# Minibinder mutations against a 4Fe4S-binding SPASM domain-containing protein

The target was a 4Fe4S-binding SPASM domain-containing protein from Eubacteriales, or possibly one domain of it. The binder was a 93-residue minibinder.

Target sequence: MDDDLWYCPATEKEIDWGLCWEYCFVDIGGPIDTAYELKRWIEVTKKFNDIKEFHKVCEKCIHCQWTN

Starting binder: SELDEEEREEYVRKKLSGYWDRFKKEDKEIMDSIKENPESVEEAFEEATDEIVEEAREEFPDEEDEEVVEQFEENIYSAKNRLIEIAKKKAKS

Folding the sequences together gives this model.
């Protein structure tokens, strides 16, 4: 059974908890494929300067159990 | 052929994604249990990570895979350490 989707304010789209987990751990041991994909997404969209700024949104997200 | 080595690396990384999936699910379970069992969460993260690393090294024991597996090991232990830090903060609140 697939996990429920919820809105990710950082990417501005619905993602499942598993992708939320992967995004939260980019650069600190998360899956390498996801790190590559997210970093390219950041470069293409220019919504964030880097992963650190992306993670600041995750820290305030009510769905993210991995940061606070 | 030149692409065989890059294809091998990508293949191994894809297989290691399965171990990341398992780690991710175990992390959720452990984090969900913090308020009930705060004393045991650090040990739980340590055990889950050690088991996954051991299995990954058993699956890819060859010298040609060593660099990718070592990177995976370093990354997943870094994630474990971050999770332990987060768990300690959550247990305090």
């Amino acid at each position: 059974m697939d996990d429920d989707l919820w809105y990710c304010p950082a990417t501005e789209k619905e993602i499942d908890w598993g992708l939320c987990w992967e995004y939260c751990f980019v650069d600190i041991g998360g899956p390498i494929d996801t790190a590559y994909e997210l970093k390219r997404w950041i470069e293409v969209t220019k919504k964030f300067n880097d992963i650190k700024e992306f993670h600041k949104v995750c820290e305030k997200c009510i769905h993210c159990q991995w940061t606070n | 052929s030149e692409l065989d080595e890059e294809e091998r690396e990508e293949y191994v990384r894809k297989k290691l994604s399965g171990y990341w999936d398992r780690f991710k699910k175990e992390d959720k379970e452990i984090m969900d249990s913090i308020k009930e069992n705060p004393e045991s969460v650090e040990e739980a993260f340590e055990e889950a990570t050690d088991e996954i690393v051991e299995e990954a090294r058993e699956e890819f024991p060859d010298e040609e895979d060593e660099e990718v597996v070592e990177q995976f090991e370093e990354n997943i232990y870094s994630a474990k350490n971050r999770l332990i830090e987060i768990a300690k903060k959550k247990a305090k609140s």

The target's site combined a helix bearing W17, W21, E22 and F25 with loops around P31 and W66. Binder helix 1 lay across the tryptophans, and helix 3 met target F25 and W66. All structures and binding effects described here, however plausible, were computed rather than measured. Each mutant was built from and compared with the reference, the best design up to that point.

## D27S, A79I, I86V and K89R

After D27S, A79I, I86V and K89R, predicted affinity was higher. S27 rested against target W21, to which the aspartate had hydrogen-bonded. In helix 3, the larger I79 reached target I28 as well as F25, V86 shifted from target W66 to T67, and R89 hydrogen-bonded to the T67 backbone. Their contributions could not be separated, and all four entered the reference.

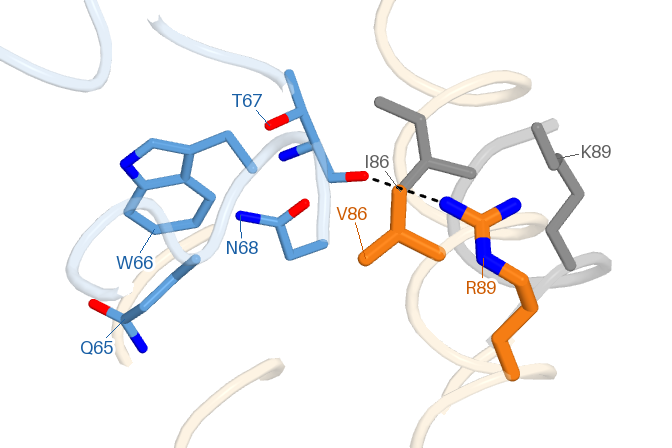
I86V and K89R beside target Q65 to N68, with old side chains gray, new ones orange and target residues blue. Each close-up shows one of several predicted models, with close polar atoms joined by dashes; only those that persist from model to model count as bonds in the text.

## W20Q, N75Y, S78I and L83W

The mutant with W20Q, N75Y, S78I and L83W showed greatly reduced predicted binding. In the reference, W20 and N75 held the target's I28 to P31 loop, and L83 touched target F25 and W66. The mutant could not be placed reliably, so its contacts were unknown.

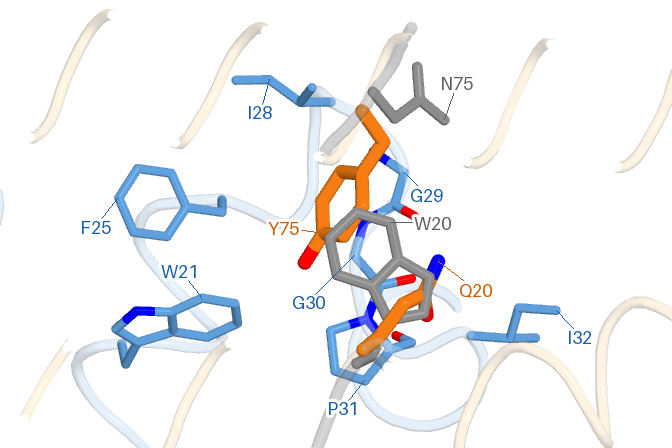
N75Y and W20Q laid onto the reference pose, near target W21 and I28 to I32.

## F23Y and K24L

For modelled binding, F23Y with K24L was very harmful. Both original residues touched target W21, and K24 formed a salt bridge with target E22. No dependable pose emerged, but leucine cannot supply that charge, which may explain part of the loss.

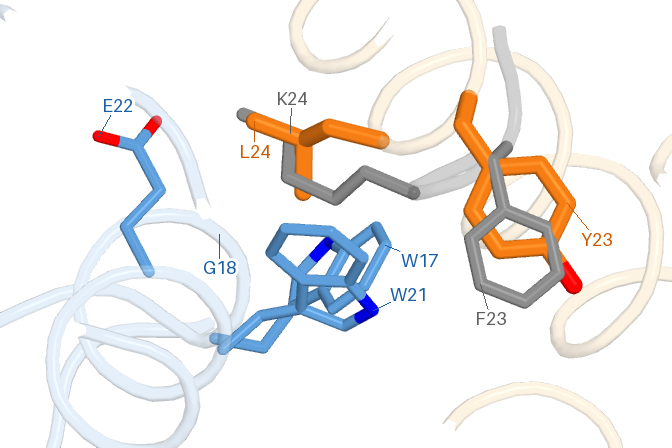
K24L and F23Y with target W17, G18, W21 and E22.

## K15A and R82I

Under K15A and R82I, the interface was predicted to become much stronger. Position 15 had no lasting target contact in either form. R82 had lain against target F25 and I28, whereas I82 touched only F25, and S27 gained a hydrogen bond to target W21. A compact hydrophobic side chain plausibly suited the phenyl ring better than a flexible charged one, although K15A may have contributed. Both were carried forward.

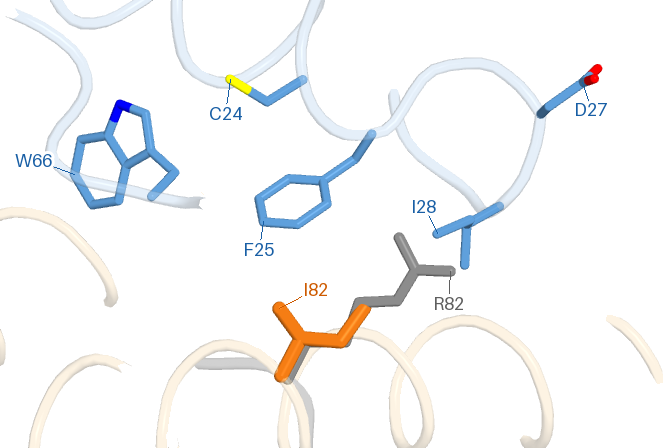
R82I beside target F25, I28 and W66.

## E10W and K24Y

After E10W and K24Y, computed affinity was far lower. E10 had made no steady contact, while K24 had run along target W17, G18 and W21 and paired with E22. The mutant's placement was uncertain, leaving the lost positive charge a suspect again.

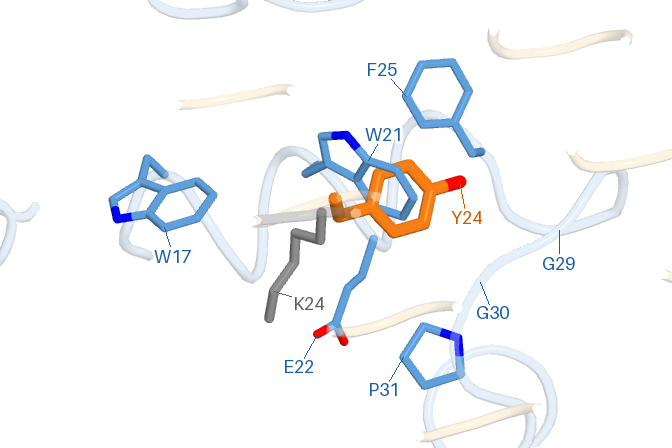
K24Y superimposed on the reference pose, near target W17, W21 and E22.

## S17R and K28Q

The S17R and K28Q mutant showed much weaker predicted binding. R17 exchanged serine's hydrogen bond to the target I32 backbone for salt bridges with target E22 and D33 and a hydrogen bond to T34. Q28 stayed against target W17 and W66 but lost its bond to Q65, and N75 lost its bond to the target I28 backbone. The new salt bridges apparently did not compensate.

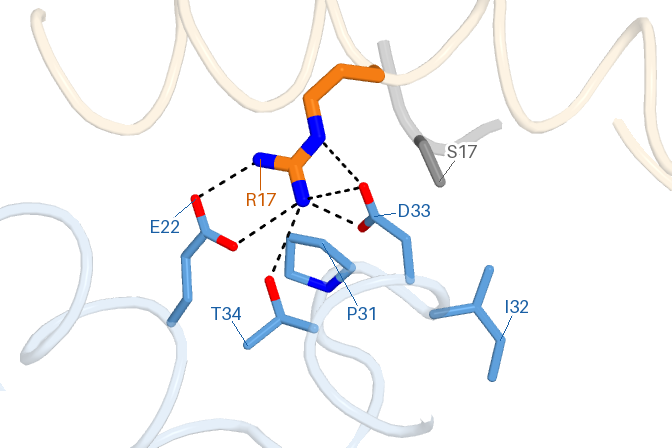
S17R with target E22 and P31 to T34.

## L16Y and S17N

For predicted binding, L16Y with S17N was beneficial. N17 preserved the hydrogen bond to the target I32 backbone and added packing against P31, while binder R13 gained a salt bridge with target D33. Asparagine may have offered extra reach without sacrificing the bond. Position 16 made no steady contact, though an indirect effect remained possible. This mutant became the reference.

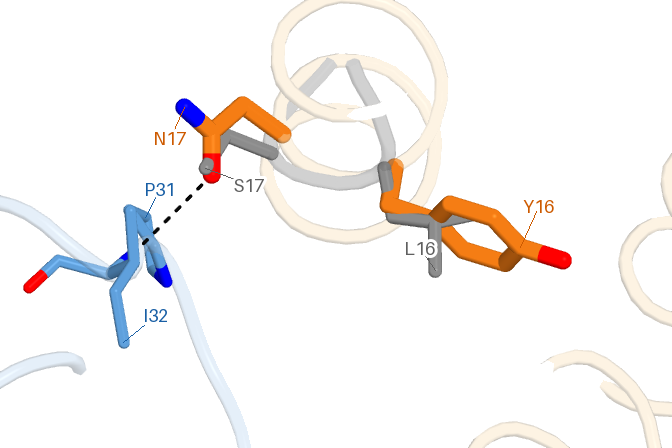
S17N and L16Y with target P31 and I32.

## S27Y and I82E

Under S27Y and I82E, the modelled interface became much weaker. Y27 reached target Q65 but gave up serine's hydrogen bond to target W21. E82 lost contact with target F25, as might be expected of a carboxylate beside a nonpolar ring. Binder K28 also left target W66.

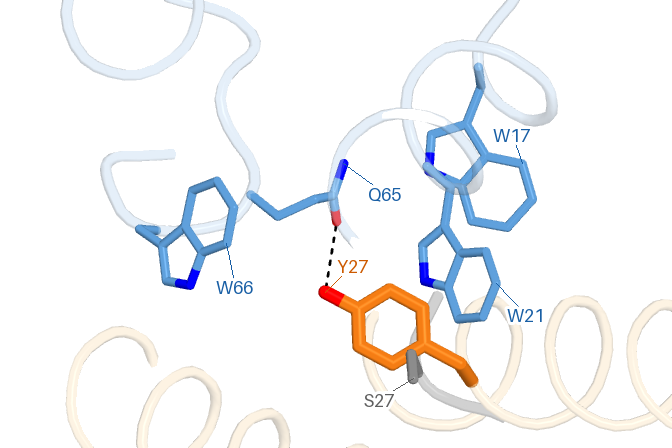
S27Y among target W17, W21, Q65 and W66.

## K24E and K90Q

After K24E and K90Q, expected affinity fell steeply. E24 put a negative charge beside target E22, probably turning attraction into repulsion. Q90 also lost the lysine's contact with target Q65 and its hydrogen bond to the N68 backbone, so either mutation could have been costly.

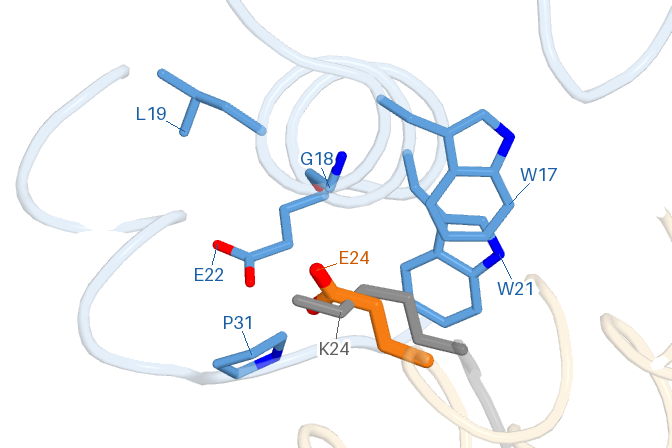
K24E beside target G18, W21 and E22.

## V86A and K90R

The V86A and K90R mutant showed sharply reduced binding in the prediction. V86 had covered target W66 and T67, whereas the shorter alanine only grazed that loop. R90 kept the charge and the contact with target Q65, but not the bond to the N68 backbone. The end of helix 3 seemed to need a close fit.

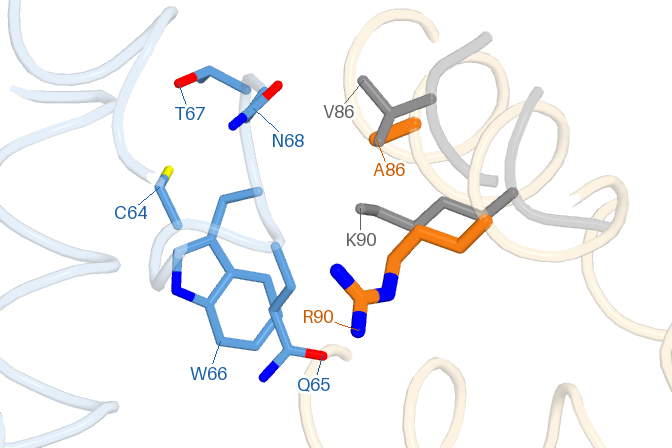
V86A and K90R along target C64 to N68.

## I82R and R89K

For computed binding, reverting to the starting residues with I82R and R89K was very damaging. R82 touched target F25 and I28, hydrogen-bonded to the target C24 backbone and formed a salt bridge with target D27. K89 settled against target N68, which R89 had only brushed. However, binder N17 lost target P31, and W20 lost target W21 and G29, suggesting that the new contacts came at the expense of helix 1.

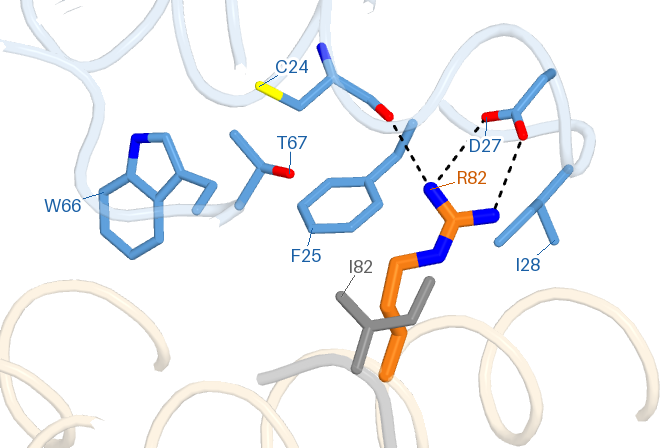
I82R with target C24, F25, D27 and I28.

## N17Y and L83S

Under N17Y and L83S, the interface was predicted to weaken greatly. The bulky Y17 lost the bond to the target I32 backbone and hardly met the loop. L83 had spanned target F25 and W66, an aromatic surface that serine was probably too small and polar to cover.

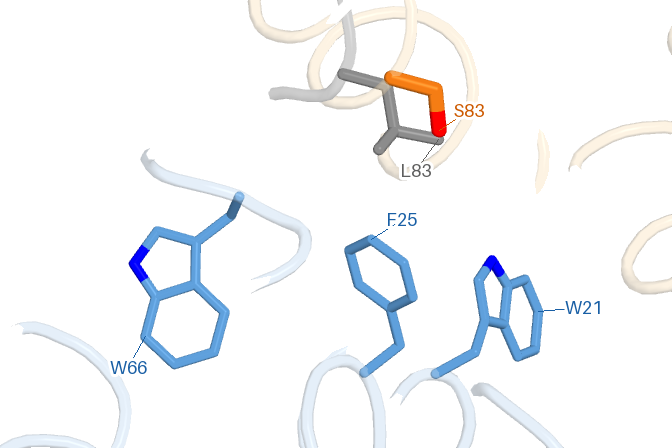
L83S facing target W21, F25 and W66.

## R13M and K28E

After R13M and K28E, predicted affinity was much lower. M13 still touched target I32 but could not form the salt bridge with D33. E28 retained target W17 and lost W66, as binder M31 also slipped off W66. Both mutations made the binder more negative, which likely suited this acidic target poorly.

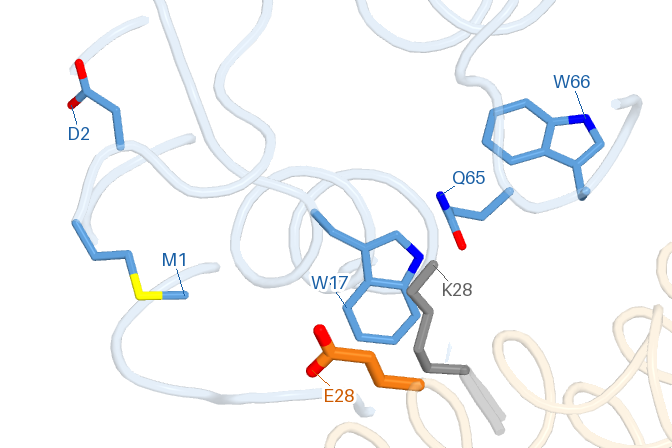
K28E near target W17, Q65 and W66.

## W20A and D62S

The W20A and D62S mutant showed far poorer modelled binding. The tryptophan had stretched from target W21 across G29, G30 and P31, while alanine reached only G30 and P31. Position 62, in a binder loop, had no stable contact either way, so the missing ring was the likelier cause.

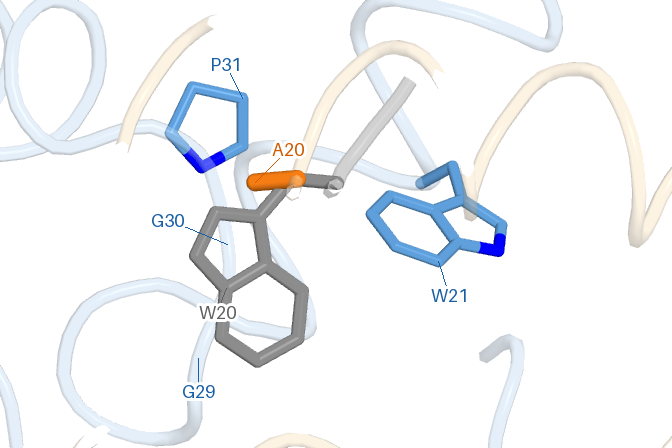
W20A against target W21 and G29 to P31.

## R13P, N75H, I79M and R89E

For predicted binding, combining R13P, N75H, I79M and R89E was harmful. P13 lost target I32 and D33, H75 lost the bond to the target I28 backbone, M79 no longer touched I28, and E89 made no lasting contact. New contacts from binder L3 to target Y36, and from binder Y11 to target D27 and I32, may have softened the loss.

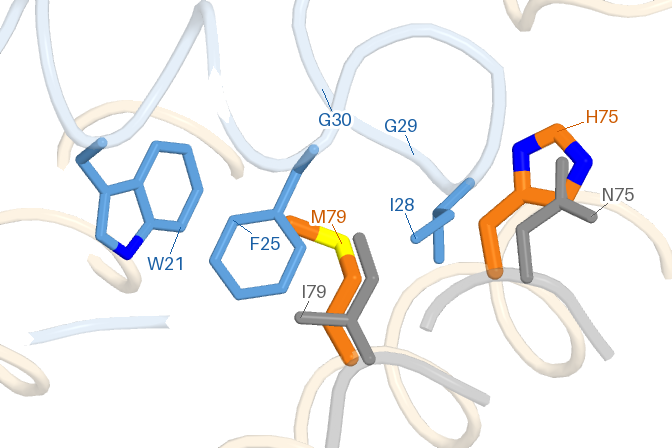
I79M and N75H with target W21, F25, I28 and G29.

## D32E and L83F

Under D32E and L83F, the computed interface became far weaker. Binder position 32 lost only a glancing contact with target Q65. F83 kept target F25 but exchanged W66 for W21, and binder K28 and M31 also lost W66. This suggested that shape mattered at position 83 as well as hydrophobicity.

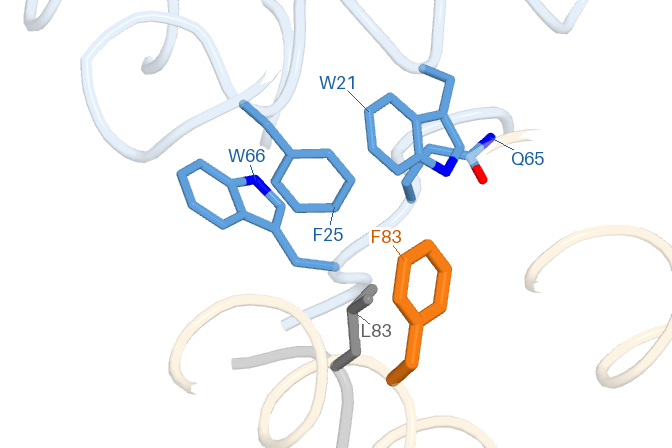
L83F among target W21, F25 and W66.

## D32S and S78F

After D32S and S78F, modelled affinity was much lower. S32 dropped the faint contact with target Q65, while F78 packed against target I28, which serine had only skimmed. Elsewhere, binder S27, K28 and V86 lost packing against target W21, W66 and T67, respectively. The added bulk may have shifted the binder, but the local contacts did not explain so large a drop.

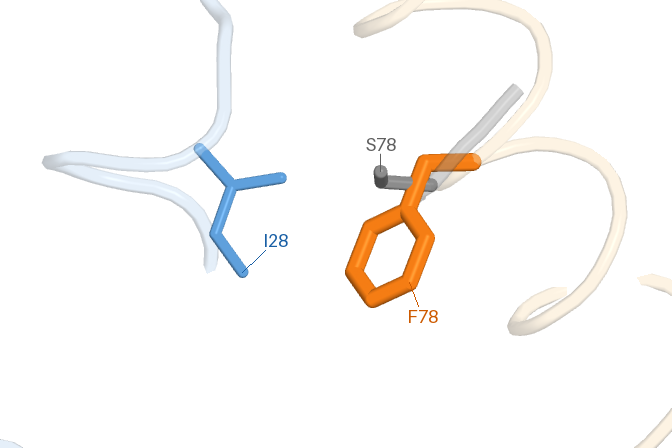
S78F beside target I28.

## S27V and M31Q

The S27V and M31Q mutant showed greatly diminished predicted binding. Valine lacked the hydroxyl to hydrogen-bond with target W21 and scarcely touched it. The polar Q31 lost methionine's packing against target W66, and binder K28 and L83 left that ring too.

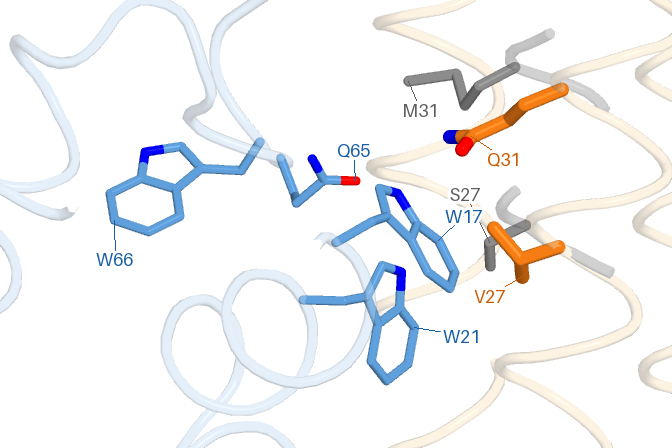
S27V and M31Q with target W17, W21, Q65 and W66.

## K15A, L16Y, S17N, D27S, A79I, R82I, I86V and K89R together

The best design was the reference established by L16Y and S17N. It carried these eight mutations and was predicted to bind far better than the starting binder, with a confidently modelled interface.

Final binder: SELDEEEREEYVRKAYNGYWDRFKKESKEIMDSIKENPESVEEAFEEATDEIVEEAREEFPDEEDEEVVEQFEENIYSIKNILIEVAKRKAKS

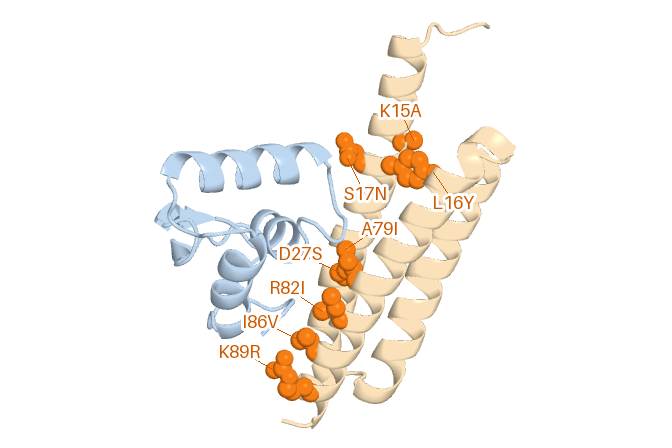
The final complex, with the target pale blue, the binder pale orange and side chains that differ from the start as orange spheres.

Because mutations always came in groups, the preferences at single positions are inferences. On helix 1, the predictions favored positive residues at 13 and 24, opposite target D33 and E22, and a large aromatic at 20 spanning target W21 and the G29 to P31 loop. They favored small hydrogen-bonding residues at 17 and 27, for the target I32 backbone and W21, and the long side chains of K28 and M31 against target W66.

On helix 3, they favored aliphatic I79, I82, L83 and V86 over target F25 and W66, flanked by N75 and K90 bonding to the target backbone. They argued against losing the lysine at 24, placing charge at 82, adding bulk at 17, 27, 78 or 83, and shrinking 20, 83 or 86. New polar contacts were generally a poor trade when existing packing around target W21, P31 or W66 was lost.